A tyrosine sits on a strand of restriction endonuclease subunit R, offering a binder both an aromatic ring to lean against and a hydroxyl for hydrogen bonding. Nearby lie a largely hydrophobic helix face and an exposed strand edge, and a 63-residue minibinder is modelled across this surface.

The target sequence: MQLNFDNFNFQVKTENNRNIIFDIVRKKYVELTPEEWVRQHCLHQLIKNGFPPGRISVERNLPNSKKRYDVAYLNAEGKPSLLVECKAPKVVISQKTLNQVAGYISLWDVPNILLTNGLHHYFFSRINNKLEIVQEFPAISRISD

The starting binder: MTSEENIRFLERKVAEGLERARRAIREGSSEEKVAREAINFEILVIILYFKRLLPGWEVIIRL

A model of the two together, with the target as the first chain:
């Protein structure tokens, strides 16, 4: 299945009857699932779009919480300024997914959120009481400025 | 238009979008048209969800 990203080279291999893919941020192989395929594309695309790899964090907890995010871009203060929610390509947007995005916006006060299943990208940006939603994968210029 | 009137307008648009998506599938429309109608419906659902959640907020879609 062709995902809606630029083309990238991935390191994929089979080990113990399972497919694994090299994660360029975590610097280790992880199990290759449909969602992981989307996540790895997101990591490459973020870096190509100007996000420094050293500020990208994968599958870690939100501050002072047991809530884990898929991917985050951390600002200079170490706070998530962009959260990315990755879904497998055939997953439809559900109430659960929208609740996750709403929580990032309202509970954790995250100003930028990308929701993607690899085929469609929804970018949410918040400034005060204004929420803008566009159908695009962001460049760092949409975040830093 | 009141916040409640905006919600009711969006609810109608969501229902219309769902019908367009279902009709495209039922009629055997091209894969491109089916995908477009599904995406348009999905966008309307997202808008309605956040308009209900954030009634005092300005929620804008740019495509």
């Amino acid at each position: 299945m062709q995902l809606n990203f630029d083309n990238f080279n991935f390191q994929v291999k089979t080990e113990n009857n399972r497919n694994i893919i090299f994660d360029i941020v975590r610097k280790k192989y992880v199990e290759l699932t449909p969602e992981e395929w989307v996540r790895q594309h997101c990591l490459h695309q973020l870096i190509k779009n100007g996000f420094p790899p050293g500020r990208i964090s994968v599958e870690r907890n939100l501050p002072n919480s047991k809530k884990r995010y898929d991917v985050a871009y951390l600002n200079a203060e170490g706070k998530p300024s962009l959260l990315v929610e990755c879904k497998a390509p055939k997953v439809v947007i559900s109430q659960k997914t929208l609740n996750q995005v709403a929580g990032y916006i309202s509970l954790w006060d995250v100003p930028n959120i990308l929701l993607t299943n690899g085929l469609h990208h929804y970018f949410f940006s918040r400034i005060n009481n204004k929420l803008e939603i566009v159908q695009e994968f962001p460049a760092i210029s949409r975040i830093s400025d | 238009m009141t916040s409640e009137e905006n919600i009711r307008f969006l609810e109608r648009k969501v229902a219309e979008g769902l019908e367009r998506a279902r009709r495209a599938i039922r009629e055997g429309s091209s894969e491109e048209k089916v995908a477009r109608e599904a995406i348009n419906f999905e966008i309307l659902v997202i808008i309605l969800y956040f308009k209900r959640l954030l009634p005092g907020w300005e929620v804008i879609i740019r495509l």

All structures and binding outcomes here are computed predictions, with no experimental measurement behind them. The tyrosine is Y122, and like every target residue discussed it is numbered above 90; lower numbers belong to the binder. The binder lays its second helix across Y122 and F124 and pairs a strand with target residues N129 to I133. Each variant is built on the best design so far, the incumbent, and compared with it.

Binder E42 rests against target I93 and hydrogen-bonds to Y122. What does E42L do?

Result: The variant is a poorer predicted binder, with no reliable placement on the target. Leucine cannot make the hydrogen bond, which may matter in this design.

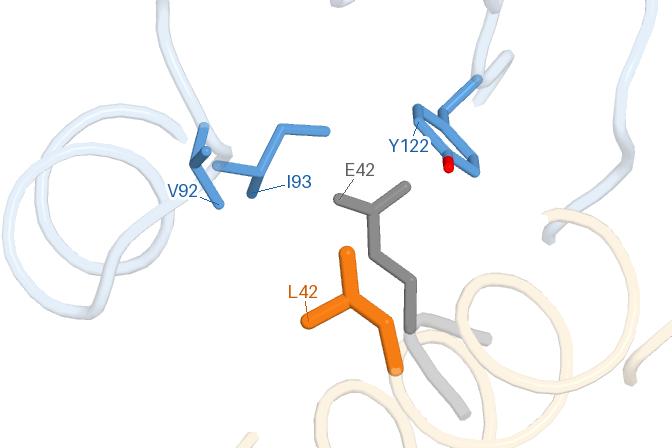
E42L beside target V92, I93 and Y122, with the old side chain gray, the new one orange and target residues blue. Dashes in these pictures mark polar contacts in a single prediction; the discussion ignores those that don't recur across predictions.

How does E42A fare at the same spot beside I93 and Y122?

Result: It is predicted to be strongly deleterious, and again no trustworthy pose emerges. Alanine gives up most of the side chain's packing surface as well as its polar tip, a plausible reason for the larger loss.

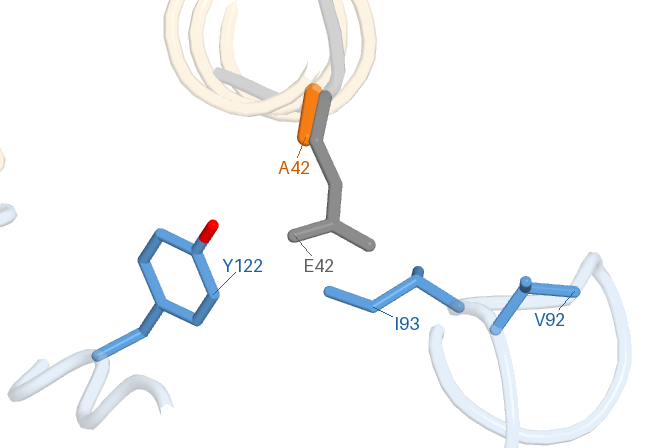
E42A, laid onto the earlier design's pose, with target V92, I93 and Y122.

The binder's last residue, L63, only grazes target Q135. What comes of L63F?

Result: The substitution is predicted to be neutral and is not kept. The ring settles against Q135 while binder W57 loses touch with L131, so gain and loss may cancel.

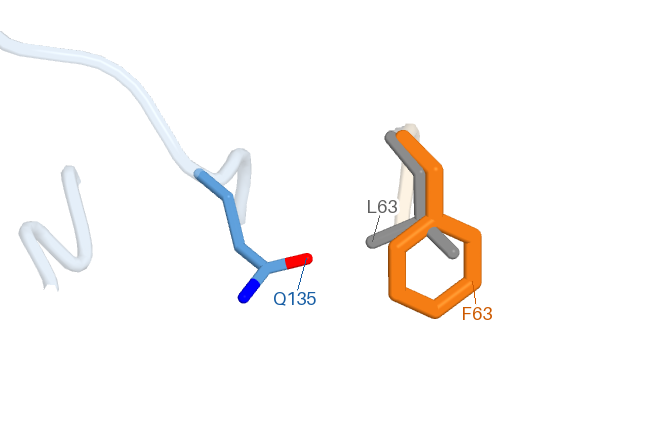
L63F with target Q135.

Binder Y49 lies along the target helix at Q95, L98 and A102 and hydrogen-bonds to N99, while loop residue W57 touches I105, R126, N129 and L131. What happens with Y49E and W57K together?

Result: This is a far poorer predicted binder, without a dependable pose. Putting charges on partly hydrophobic surfaces is probably costly, though the effects of the two substitutions cannot be separated.

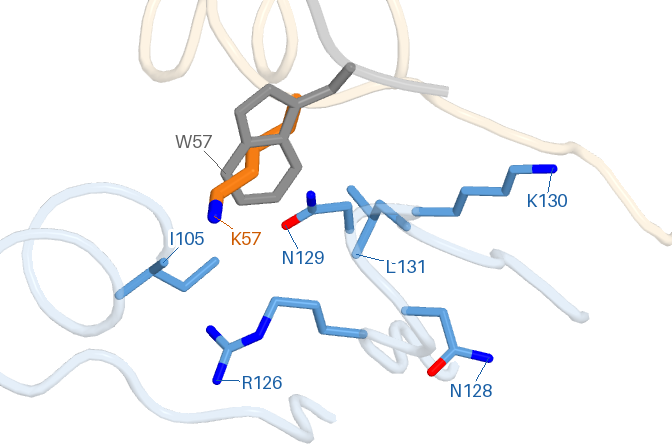
W57K with target I105, R126 and N128 to L131.

Earlier in the binder helix, I39 leans on target H120. How does I39Q compare?

Result: I39Q is predicted to be beneficial, and the variant becomes the incumbent. Glutamine stays against H120 and adds hydrogen bonds to it and to Q135. An amide seems to suit this polar rim, even though binder I46 lets go of I93 and R62 of V134.

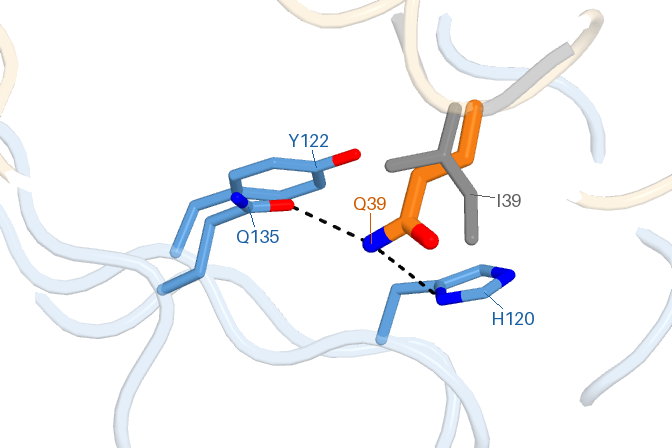
I39Q with target H120, Y122 and Q135.

Binder W57 reaches from the loop toward target I105, R126 and N129. What is the effect of W57L?

Result: The variant is a much poorer predicted binder and cannot be placed with confidence. As this incumbent sits on the target, it may depend on the reach of the large indole ring.

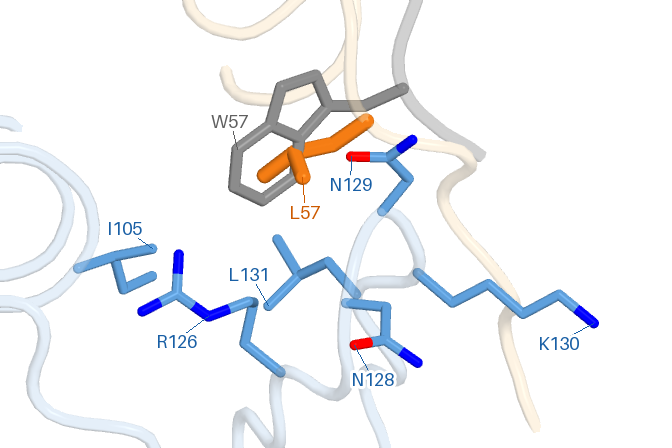
W57L with target I105, R126 and N128 to L131.

What does Y49W do to the binder position that covers Q95, L98 and A102 and hydrogen-bonds to N99?

Result: It is predicted to be deleterious. Tryptophan keeps Q95 and L98 but loses A102 and the bond to N99, and neighbouring F50 trades I105 for L98. The tyrosine's hydroxyl and narrower ring probably fit this helix face better.

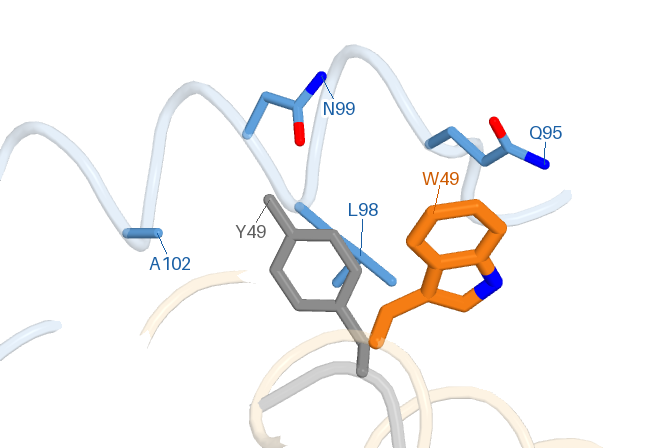
Y49W with target Q95, L98, N99 and A102.

I47, also in the binder helix, makes no lasting contact with the target. What follows from I47G?

Result: The variant is a better predicted binder and takes over as incumbent. Glycine itself only brushes I133, but binder I43 now meets I133 and V134, and N40 hydrogen-bonds to Q135. Meanwhile E42 leaves I93, Y49 leaves A102 and F50 leaves I105. Glycine usually destabilizes a helix, but here removing the side chain may let the helix settle toward the target strand.

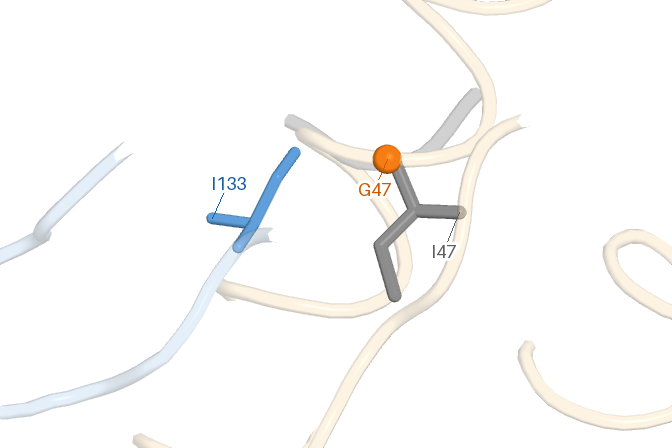
I47G with target I133.

With binder N40 now hydrogen-bonded to Q135, how does N40H perform?

Result: Histidine makes for a poorer predicted binder. It finds no stable partner on the target, likely because its ring cannot reproduce the geometry of asparagine's amide.

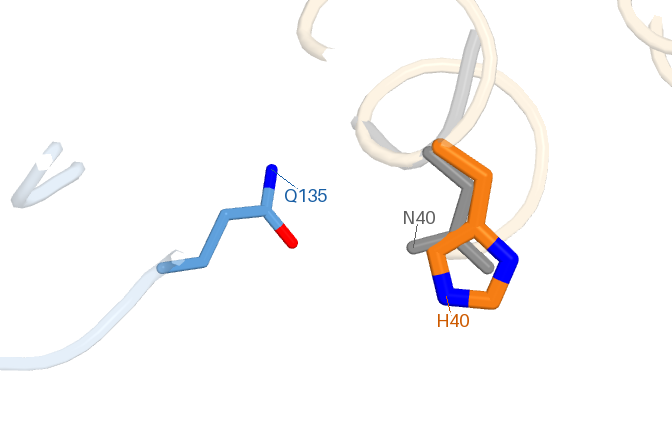
N40H with target Q135.

Binder G47 lies just within reach of I133. What about G47R?

Result: This substitution is predicted to be strongly deleterious. Arginine makes no persistent target contact, the bond from N40 to Q135 disappears, and I43 comes away from Y122 and I133. E42 regains I93, suggesting that bulk pushes the helix back toward its earlier position.

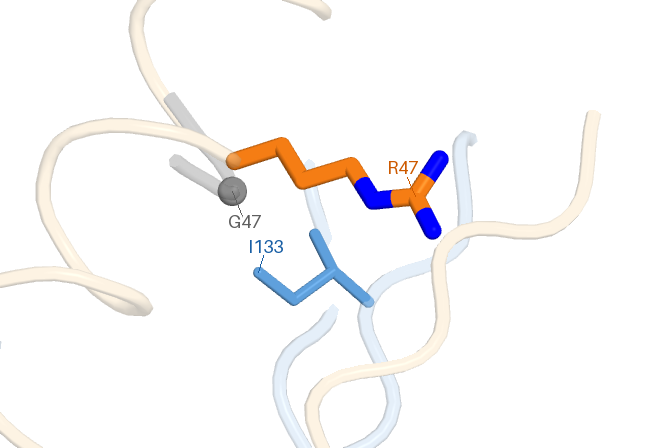
G47R with target I133.

And what of G47V, a smaller addition at the same spot near I133?

Result: It is predicted to be deleterious, though less so than arginine. Valine skims I133, and the contacts of E42 with I93 and F50 with I105 return, but N40 loses Q135 and I43 loses I133 and V134. That largely reverses the changes seen with I47G, supporting the idea that this position needs empty space.

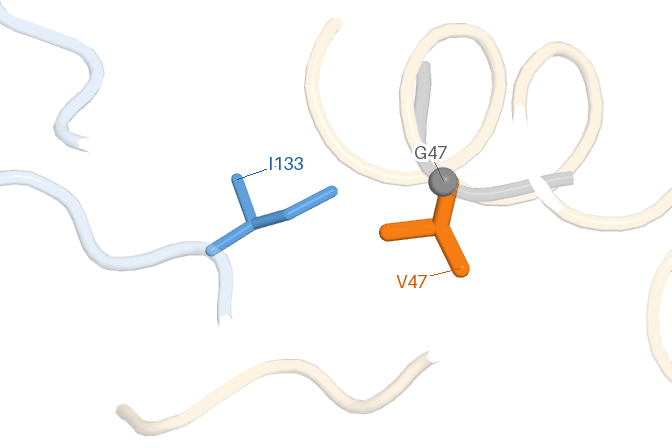
G47V with target I133.

Binder E42 hydrogen-bonds to Y122, while I60, on the binder strand, touches K130 and E132 and pairs its backbone with L131 and I133. What do E42V and I60L do together?

Result: The pair is predicted to be neutral, so the incumbent stands. L60 keeps the backbone pairing but sheds the side-chain contacts. V42 nestles against Y122, and Q39 picks up a hydrogen bond to that tyrosine. This may explain why the glutamate is dispensable here, since E42L and E42A had no glutamine at 39, although I60L could also contribute.

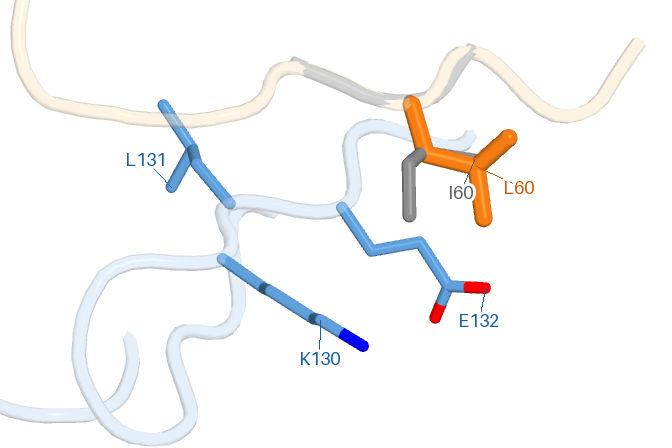
I60L with target K130, L131 and E132.

Binder I43 sits among Y122, I133, V134 and Q135. How does I43W turn out?

Result: It is a far poorer predicted binder, with no convincing pose. Tryptophan is probably too large for the space between the binder helix and the target strands.

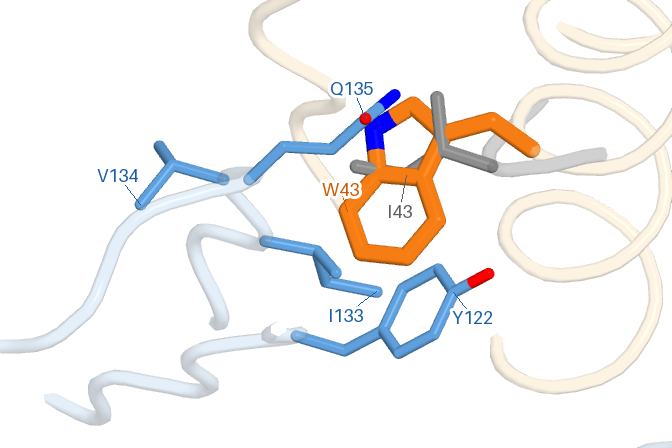
I43W with target Y122, I133, V134 and Q135.

One helical turn along, binder I46 contacts L98, Y122 and F124. What is the outcome of I46R?

Result: The change is predicted to be severely deleterious, leaving the binder's position uncertain. The likely cause is a long, charged side chain buried among hydrophobic groups with nothing to balance its charge.

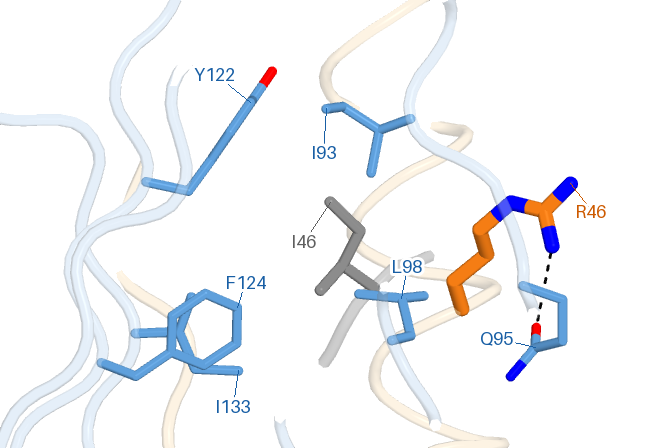
I46R with target I93, Q95, L98, Y122, F124 and I133.

In the present incumbent, W57 touches target I105, R126, N129 and K130. What does W57L do in this setting?

Result: This time the variant is a far better predicted binder, and it becomes the incumbent. Leucine tucks against R126, N129 and L131, while binder L54 replaces L53 against A102. Only I47G separates this variant from the earlier W57L, so the effect at 57 depends on the residue at 47. Perhaps the resettled helix leaves a gap better shaped for leucine, but the contacts alone do not explain so large a reversal.

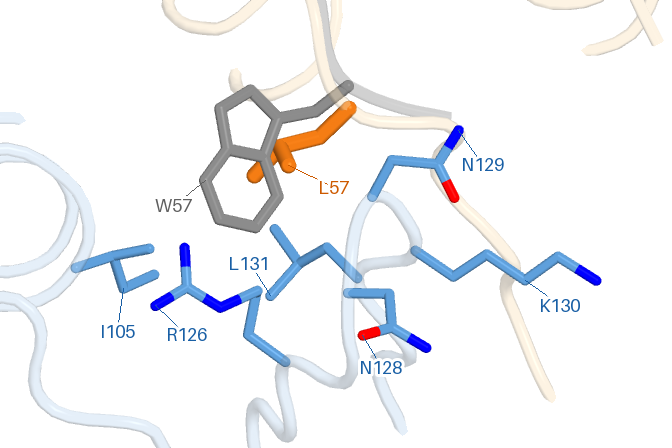
W57L with target I105, R126 and N128 to L131.

Binder I43 still meets Y122, I133, V134 and Q135, and strand residue I61 rests on I133. How do I43T and I61V fare as a pair?

Result: Together they are predicted to be beneficial, and both are carried forward. Threonine keeps Y122 and hydrogen-bonds to Q135, while V61 only just reaches I133. New packing appears between Q39 and Y122, L54 and I105, and V59 and L131, although E42 no longer presses on Y122. Smaller side chains and the added polar bond may allow a closer fit, but neither substitution can be credited alone.

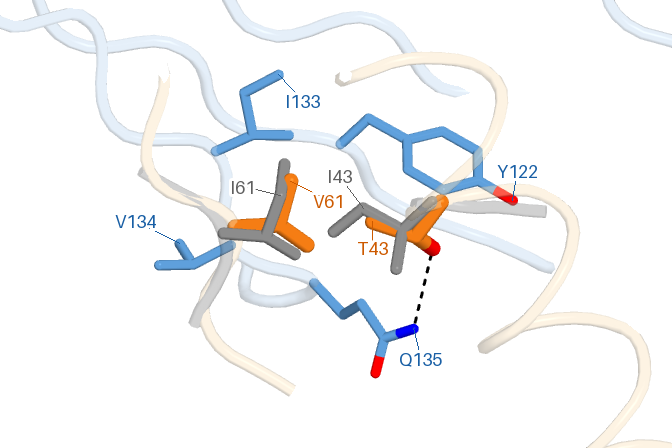
I43T and I61V with target Y122, I133, V134 and Q135.

At the binder's tail, L63 remains in glancing contact with Q135. What does L63G change?

Result: The variant is a poorer predicted binder. Glycine has no regular contact with the target, and Q39 slips off Y122. A more flexible tail may loosen this end of the interface.

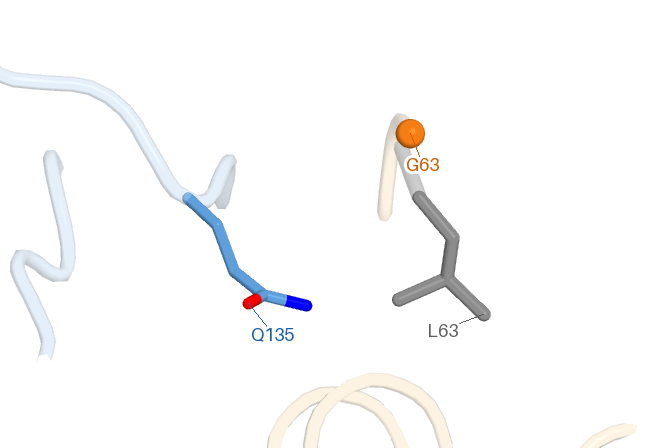
L63G with target Q135.

The best design overall carries I39Q, I43T, I47G, W57L and I61V. It is a far better predicted binder than the start, with a confidently modelled interface.

Its sequence: MTSEENIRFLERKVAEGLERARRAIREGSSEEKVAREAQNFETLVIGLYFKRLLPGLEVIVRL

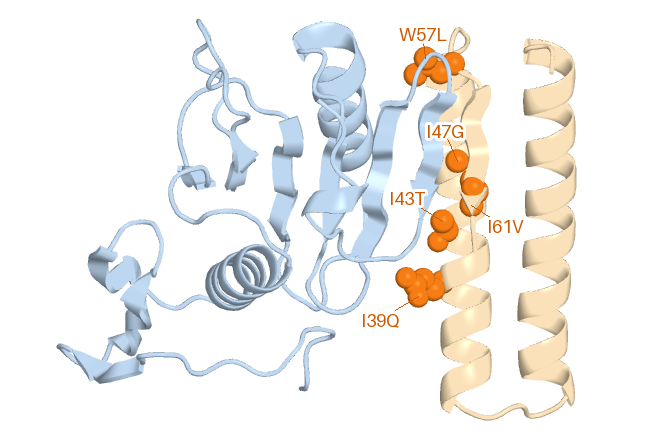
The final complex, with the target pale blue, the binder pale orange and side chains that differ from the start as orange spheres.

Against this target, the predictions favor a hydrophobic centre with a polar rim. In the centre, binder I46 and F50 cover the patch around target L98 and F124, and Y49 lies on the target helix while bonding to N99. At the rim, Q39, N40, E42 and T43 supply hydrogen bonds to H120, Y122 and Q135. Alongside, E58, I60 and R62 pair their backbones with the target's strand edge, and R62 adds a salt bridge to E132.

The predictions also favor leaving room: glycine at 47 and, only in its company, leucine at 57. They disfavor a charge at 46, tryptophan at 43 or 49, histidine at 40, glycine at 63, and removing the glutamate at 42 when no other side chain can hydrogen-bond to Y122.